# Reading mutations in a minibinder against a bacterial acetyltransferase

The binder covers a loop-rich surface of a bacterial GCN5-related N-acetyltransferase, where acidic and basic patches flank a largely hydrophobic pocket.

Target sequence: MTSTWPKRLHIRPLTTADARDIADWRYGGDWSIYDSRPEDGLLQAADGYWAVTGAEDGSLVGFCCLGFDARVPGLVKAEGVEDLGVGMRPRFTGSGHGPAFAAAVVAFARAHSGKPRLRAVVQSWNTRSLRLFQSLGFVEDGVHVCVEGGREVEYTVLVCG

Starting minibinder, 84 residues: NENELLTPLTAEQRQVQRRIVERRARFQSRPIPFGPDGEPALTRQEAEEVLEDREENRRARGGPADNEEEEEEENELLRELLRQ

Modelled complex:
Amino acid sequence: MTSTWPKRLHIRPLTTADARDIADWRYGGDWSIYDSRPEDGLLQAADGYWAVTGAEDGSLVGFCCLGFDARVPGLVKAEGVEDLGVGMRPRFTGSGHGPAFAAAVVAFARAHSGKPRLRAVVQSWNTRSLRLFQSLGFVEDGVHVCVEGGREVEYTVLVCG
Amino acid sequence: NENELLTPLTAEQRQVQRRIVERRARFQSRPIPFGPDGEPALTRQEAEEVLEDREENRRARGGPADNEEEEEEENELLRELLRQ
Repeated sequence: MTSTWPKRLHIRPLTTADARDIADWRYGGDWSIYDSRPEDGLLQAADGYWAVTGAEDGSLVGFCCLGFDARVPGLVKAEGVEDLGVGMRPRFTGSGHGPAFAAAVVAFARAHSGKPRLRAVVQSWNTRSLRLFQSLGFVEDGVHVCVEGGREVEYTVLVCG
Repeated sequence: NENELLTPLTAEQRQVQRRIVERRARFQSRPIPFGPDGEPALTRQEAEEVLEDREENRRARGGPADNEEEEEEENELLRELLRQ
């Protein structure tokens, strides 16, 4: 287990070893909804997953996703828009590392997607993530609601570009 | 109908749908959409988007992933679902 946040980040395609590491991640409290479950498949580079690592030691500090997995049910893929999602290793969350992490991921997504706009979809209760993306130039572009089993999950749609 | 849920005819088609739906649900922390039979299901639009995004991701990555054979098997199952 790495003990410190790296000085510089590097982003590369996710490997099977990364996916096995991520499958063991556990968040606390309200964030435990992001925990991996035994029946979930491993994340794969084929599905747009990228590892975010320390440039010097290769330590895995997070991941990002471009494409289908970054959308939610009912939100349609849009021309000229790249969908972006992020996930940080649990022990680094809430420790002031969000801005550097998100900035690196957003810069990477702009450089790699070739599309003029980025879109991020964030559950509306998650004000920390909303503020983070807004600080990087994302603006609200609406609200999207998913319904399952009589429960509503509200997402805020954010767009940059 | 692009919003119509796909109906798997084989266990393999059902497994690929479940894997994709449940993987995305984990990443997005969202309720799992279920079809009328109580199994995780994709809409036609979603299956088409998976195939499109996988091709775009391959171009962005600049080469094959370690699991390219597995990816192609899943893609063929998705194409079978879309033809039904």

All structures and binding changes here come from computational prediction, not measurement. Each variant is made from, and compared with, the working design, meaning the best binder so far.

## 1. R24M

Does the R24M variant gain or lose affinity? It is predicted to lose affinity.

In the binder's first helix, Arg24 lies against the target's Phe68, Asp69 and Pro73. Methionine keeps only Phe68, suggesting that this partly acidic patch prefers a long, positive side chain. Arg24 stays.

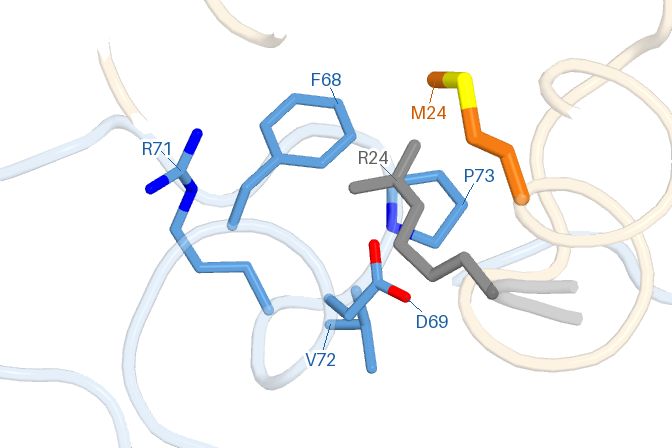
R24M beside target Phe68, Asp69 and Pro73, with the old side chain gray, the new one orange and target residues blue. Only one of the repeated predictions is pictured each time, with dashes for its possible hydrogen bonds; only those that persist from model to model count as bonds in the text.

## 2. S29G

What is the binding outcome of S29G? Predicted binding improves greatly.

Just past the first helix, binder Ser29 touches target Ile33 and Tyr34 and hydrogen-bonds to the Ile33 backbone. Glycine gives these up, keeping the backbone bond to target Gln123, while binder Arg26 trades a hydrogen bond to target Ser36 for a salt bridge to Asp40. Glycine may allow a turn that serine strains. S29G enters the working design.

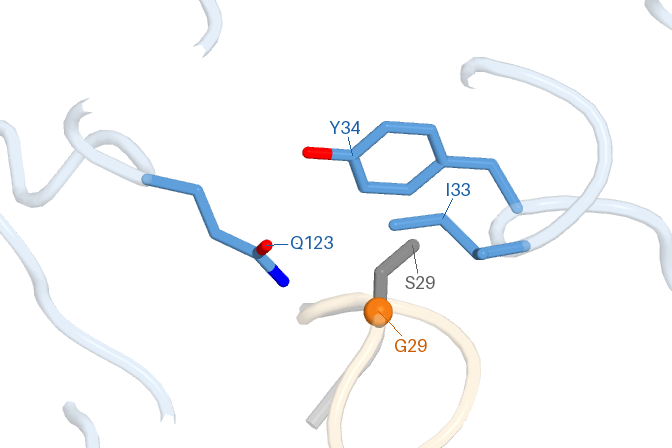
S29G with target Ile33, Tyr34 and Gln123.

## 3. R23H

How does R23H affect the bound state? The modelled complex is destabilised.

From the first helix, binder Arg23 forms salt bridges with target Asp47 and Asp69. Histidine hydrogen-bonds to the target's Asp69 and Leu42 backbone but, being shorter and mostly neutral, makes neither bridge. That loss probably outweighs a new bridge from binder Arg19 to target Asp47. Arg23 is retained.

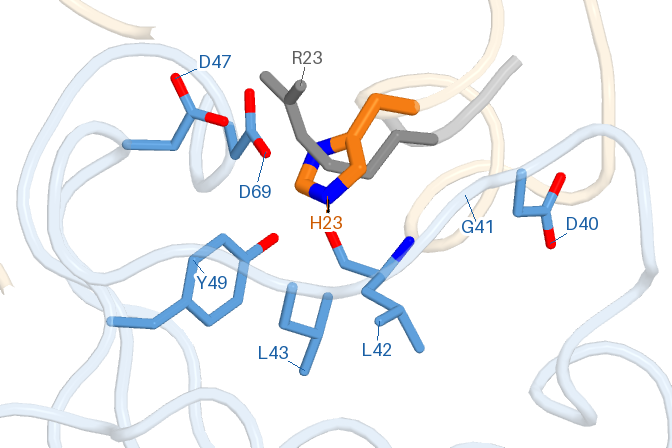
R23H among target Leu42, Leu43, Asp47, Tyr49 and Asp69.

## 4. Q28S

How does Q28S rate as a change to binding? Most likely neutral, by prediction.

Gln28 ends the binder's first helix, touching target Val72 and hydrogen-bonding to the backbone of Asp69 and Arg71. Serine loses these contacts and a backbone bond to target Tyr155, but keeps the one to Gln123. Glutamine's reach appears dispensable, though with nothing gained, the working design stands.

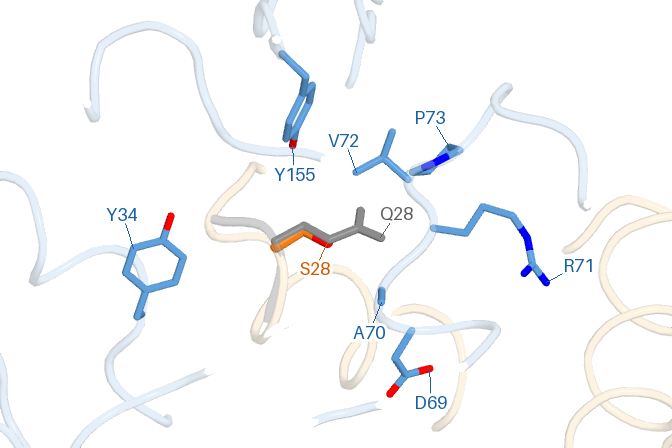
Q28S near target Asp69, Arg71, Val72 and Tyr155.

## 5. Q28A

Does Q28A help or hurt? It hurts predicted binding.

Alanine also loses the side-chain hydrogen bonds of binder Gln28, yet retains the contact with target Val72 and the backbone bonds to Gln123 and Tyr155. The contacts therefore do not explain why it fares worse than serine, although the site may prefer a polar group. Gln28 stays.

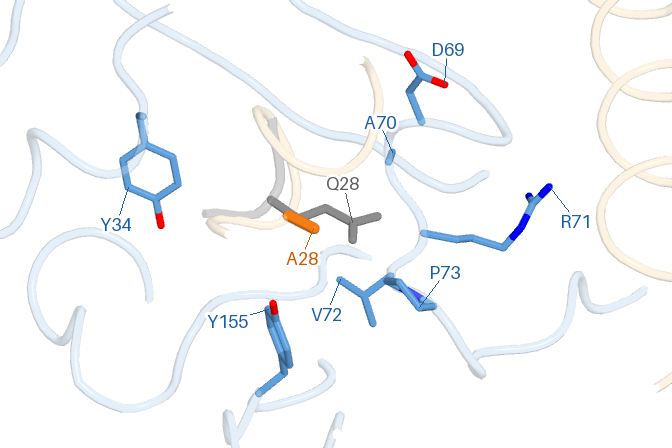
Q28A near target Asp69, Arg71, Val72 and Tyr155.

## 6. R26T

Does affinity rise or fall with R26T? It is expected to fall.

Binder Arg26, in the first helix, pairs with target Asp40, whereas threonine hardly reaches that loop. Binder Glu49 also loses its hold on target Lys77. Threonine branches close to the backbone and suits helices poorly, which may matter more than the missing charge. The mutation is dropped.

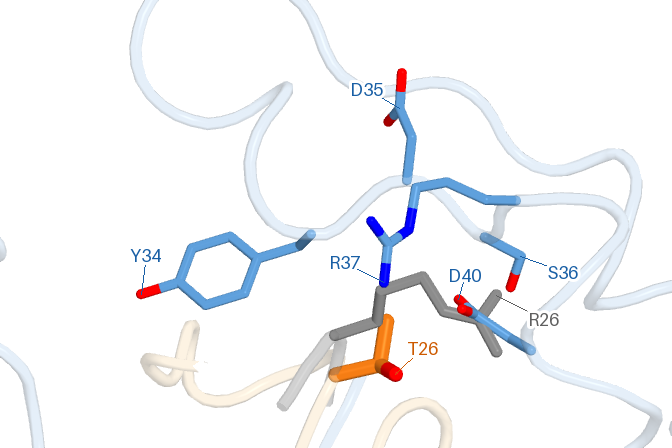
R26T facing target Asp35, Ser36, Arg37 and Asp40.

## 7. P33R

What happens to binding with P33R? Computed binding improves.

In the binder loop after the first helix, proline and arginine both rest against target Glu148, so the contacts alone show no cause. A positive charge plausibly suits this acidic neighbour, and removing proline may relax the loop. P33R is carried forward.

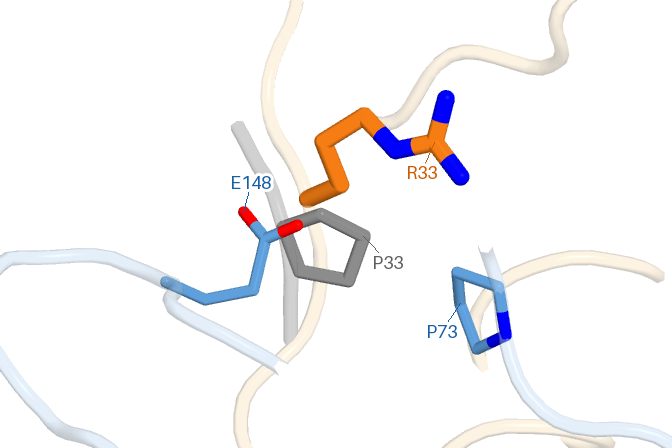
P33R with target Pro73 and Glu148.

## 8. N67L

What does N67L do to the bound state? It is predicted to destabilise it.

Binder Asn67, in the loop before the third helix, hydrogen-bonds to target Gln44. Leucine's side chain cannot make that bond and finds no lasting partner, probably leaving a hydrophobic group in water. Asn67 remains.

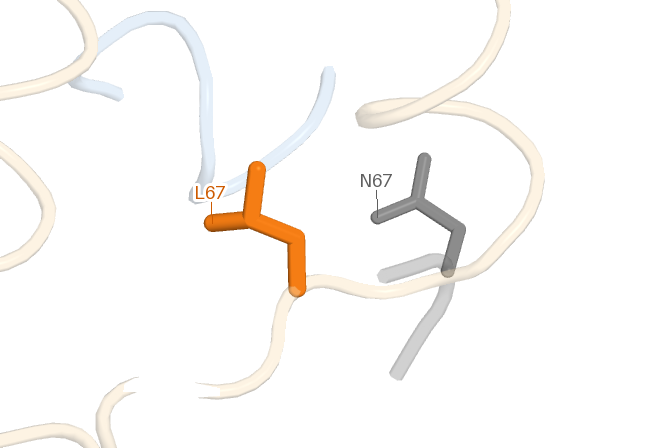
N67L, with the old binder laid onto the new pose and no target residue near enough to draw.

## 9. R30A and D66E

How do R30A and D66E rate together? The prediction is that they most likely benefit binding.

Both sit in binder loops. Ala30 preserves arginine's contact with target Pro73 and adds a backbone hydrogen bond to Tyr155. Glu66 preserves aspartate's contact with target Thr15 and hydrogen bonds to Thr16, and its longer side chain now also nestles against Thr16. Either mutation could be responsible, since neither is tested alone. Both join the working design.

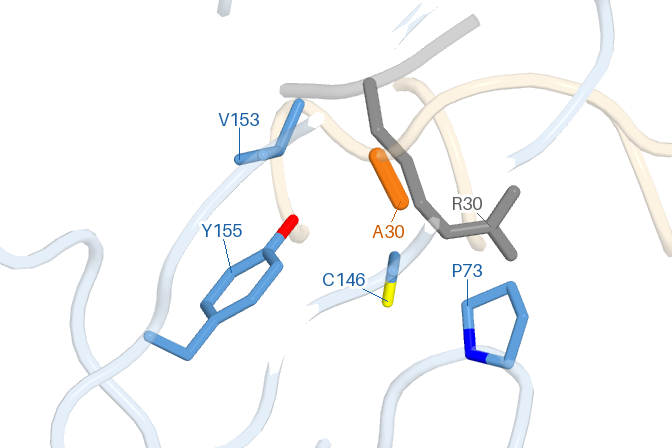
R30A with target Pro73, Cys146, Val153 and Tyr155.

## 10. F27L

Is F27L a help or a hindrance? Neither, as modelled.

Binder Phe27 extends from the first helix into the target pocket formed by Tyr49, Phe63, Cys65, Asp69, Ala70 and Gly85. Leucine reaches all of these but Gly85, suggesting that hydrophobic bulk matters more than an aromatic ring. Phe27 is kept.

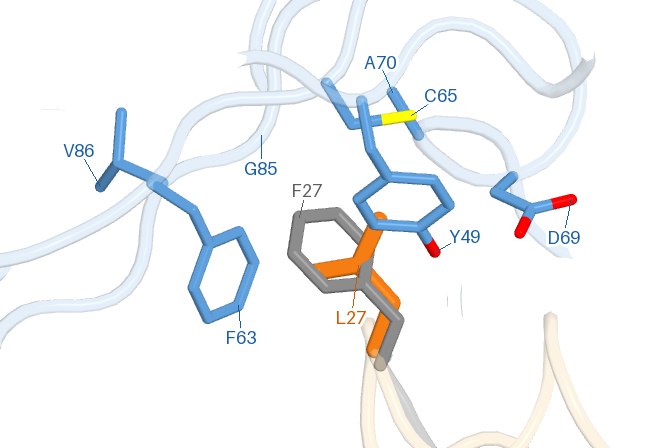
F27L among target Tyr49, Phe63, Cys65, Ala70 and Gly85.

## 11. R54N

Does the R54N variant gain or lose affinity? Neither; predicted affinity is about the same.

In the second helix, binder Arg54 forms a salt bridge with target Asp47, while asparagine only grazes target Ala46. The bridge may be expendable because binder Arg23 also pairs with that aspartate. The working design is unchanged.

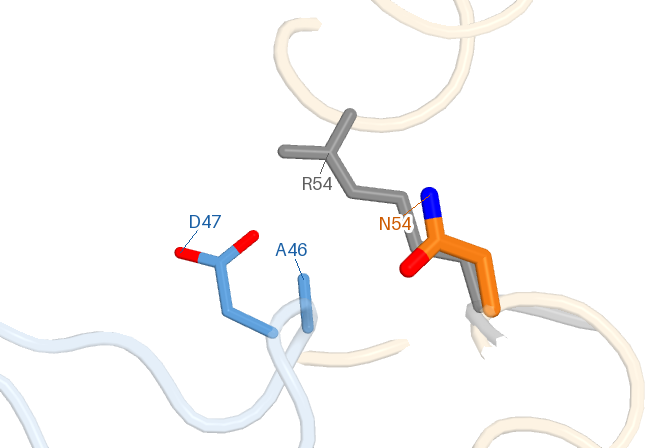
R54N beside target Ala46 and Asp47.

## 12. E46L

How does binding respond to E46L? Predicted binding is severely impaired.

Glu46, in the binder's second helix, leans on target Phe68, and so does leucine. The losses appear in the first helix, where binder Ile20, Arg23 and Arg24 lose close contact with target Phe68, Asp69 and Val72, respectively. Leucine may shift how the helices sit on this loop, though the contacts do not fully explain so large a drop. Glu46 stays.

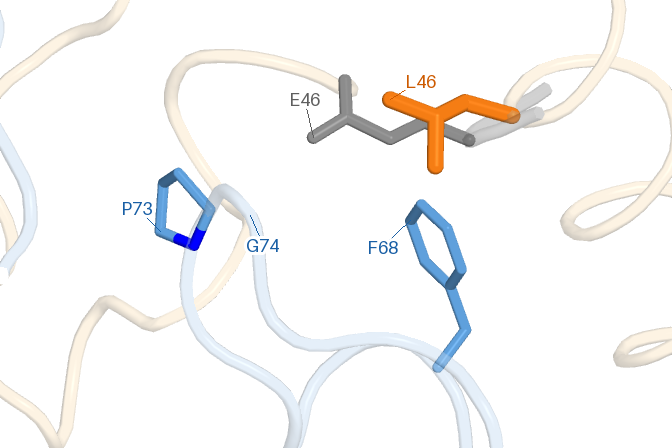
E46L with target Phe68, Pro73 and Gly74.

## 13. R26N

What is the impact of R26N on the bound state? Its computed stability is essentially unaltered.

Binder Arg26 now lies along the target's Asp35, Ser36 and Arg37 and bridges to Asp40. Asparagine scarcely meets this loop. Losing the bridge may be offset by removing a positive charge from beside target Arg37. The mutation is not adopted.

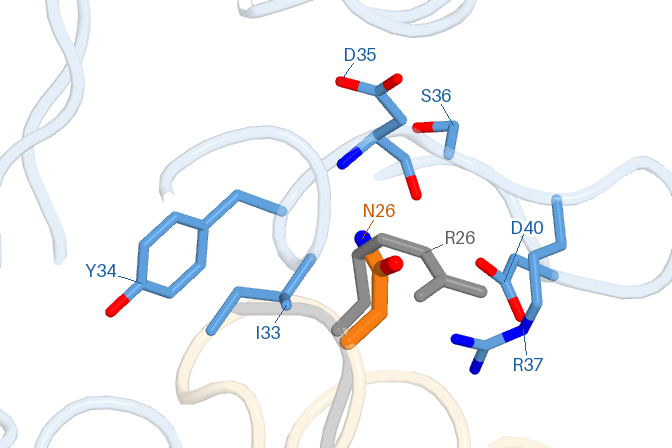
R26N facing target Asp35, Ser36, Arg37 and Asp40.

## 14. R26Q

How should R26Q be rated? Its predicted effect on binding is most likely neutral.

Glutamine replaces the contacts of binder Arg26 with a hydrogen bond to target Ser36. With both uncharged amides tolerated, threonine's penalty looks more like a matter of shape than charge, although it arises in an earlier working design. Arg26 remains.

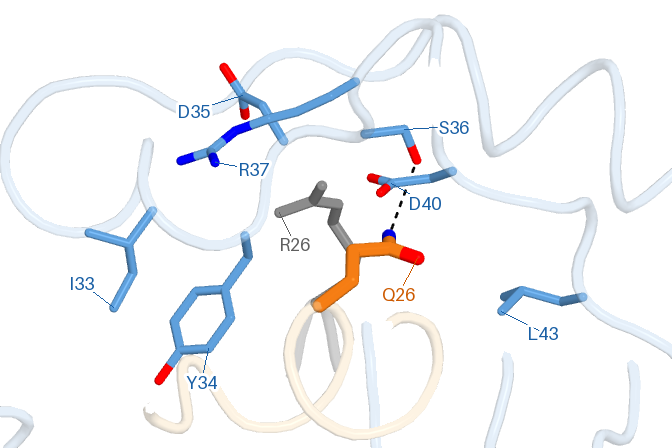
R26Q with target Asp35, Ser36, Arg37 and Asp40.

## 15. E71Q

Does E71Q help or hurt? Neither, according to the prediction.

In the binder's third helix, glutamate and glutamine both sit against target Ala46. Their shapes are similar, and a contact with alanine presumably has little use for charge. Glu71 is retained.

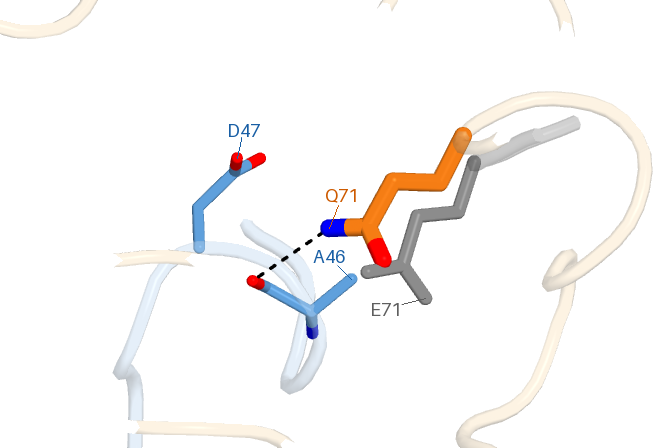
E71Q beside target Ala46 and Asp47.

## What this target wants from a binder

The best design carries S29G, R30A, P33R and D66E. It is predicted to bind far better than the start, with a confidently modelled interface.

Final sequence: NENELLTPLTAEQRQVQRRIVERRARFQGAPIRFGPDGEPALTRQEAEEVLEDREENRRARGGPAENEEEEEEENELLRELLRQ

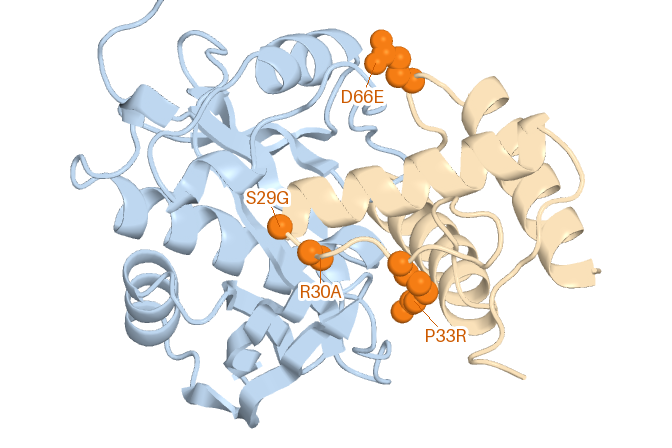
The final complex, with the target pale blue, the binder pale orange and side chains that differ from the start as orange spheres.

The binder's first two helices carry most of the interface. The predictions favor arginine at binder positions 23 and 24, by the target's acidic patch around Asp69, and a bulky hydrophobic residue at 27 for the pocket. They favor keeping binder Glu46 against target Phe68. Nearby, binder Glu49, Asp53 and Glu56 meet the target's basic patch of Arg71, Lys77 and Lys115, though no variant tests them.

In the binder's loops, the predictions favor Gly29 most strongly, along with Ala30 and Glu66 as a pair, and Arg33, which forms a salt bridge with target Glu148 in the final model. Binder positions 26, 28, 54 and 71 each accept at least one other polar residue.

The predictions disfavor methionine at 24, histidine at 23, threonine at 26, alanine at 28, leucine at 67 and, above all, leucine at 46. Even beside an aromatic target residue, a more hydrophobic side chain need not improve the modelled fit.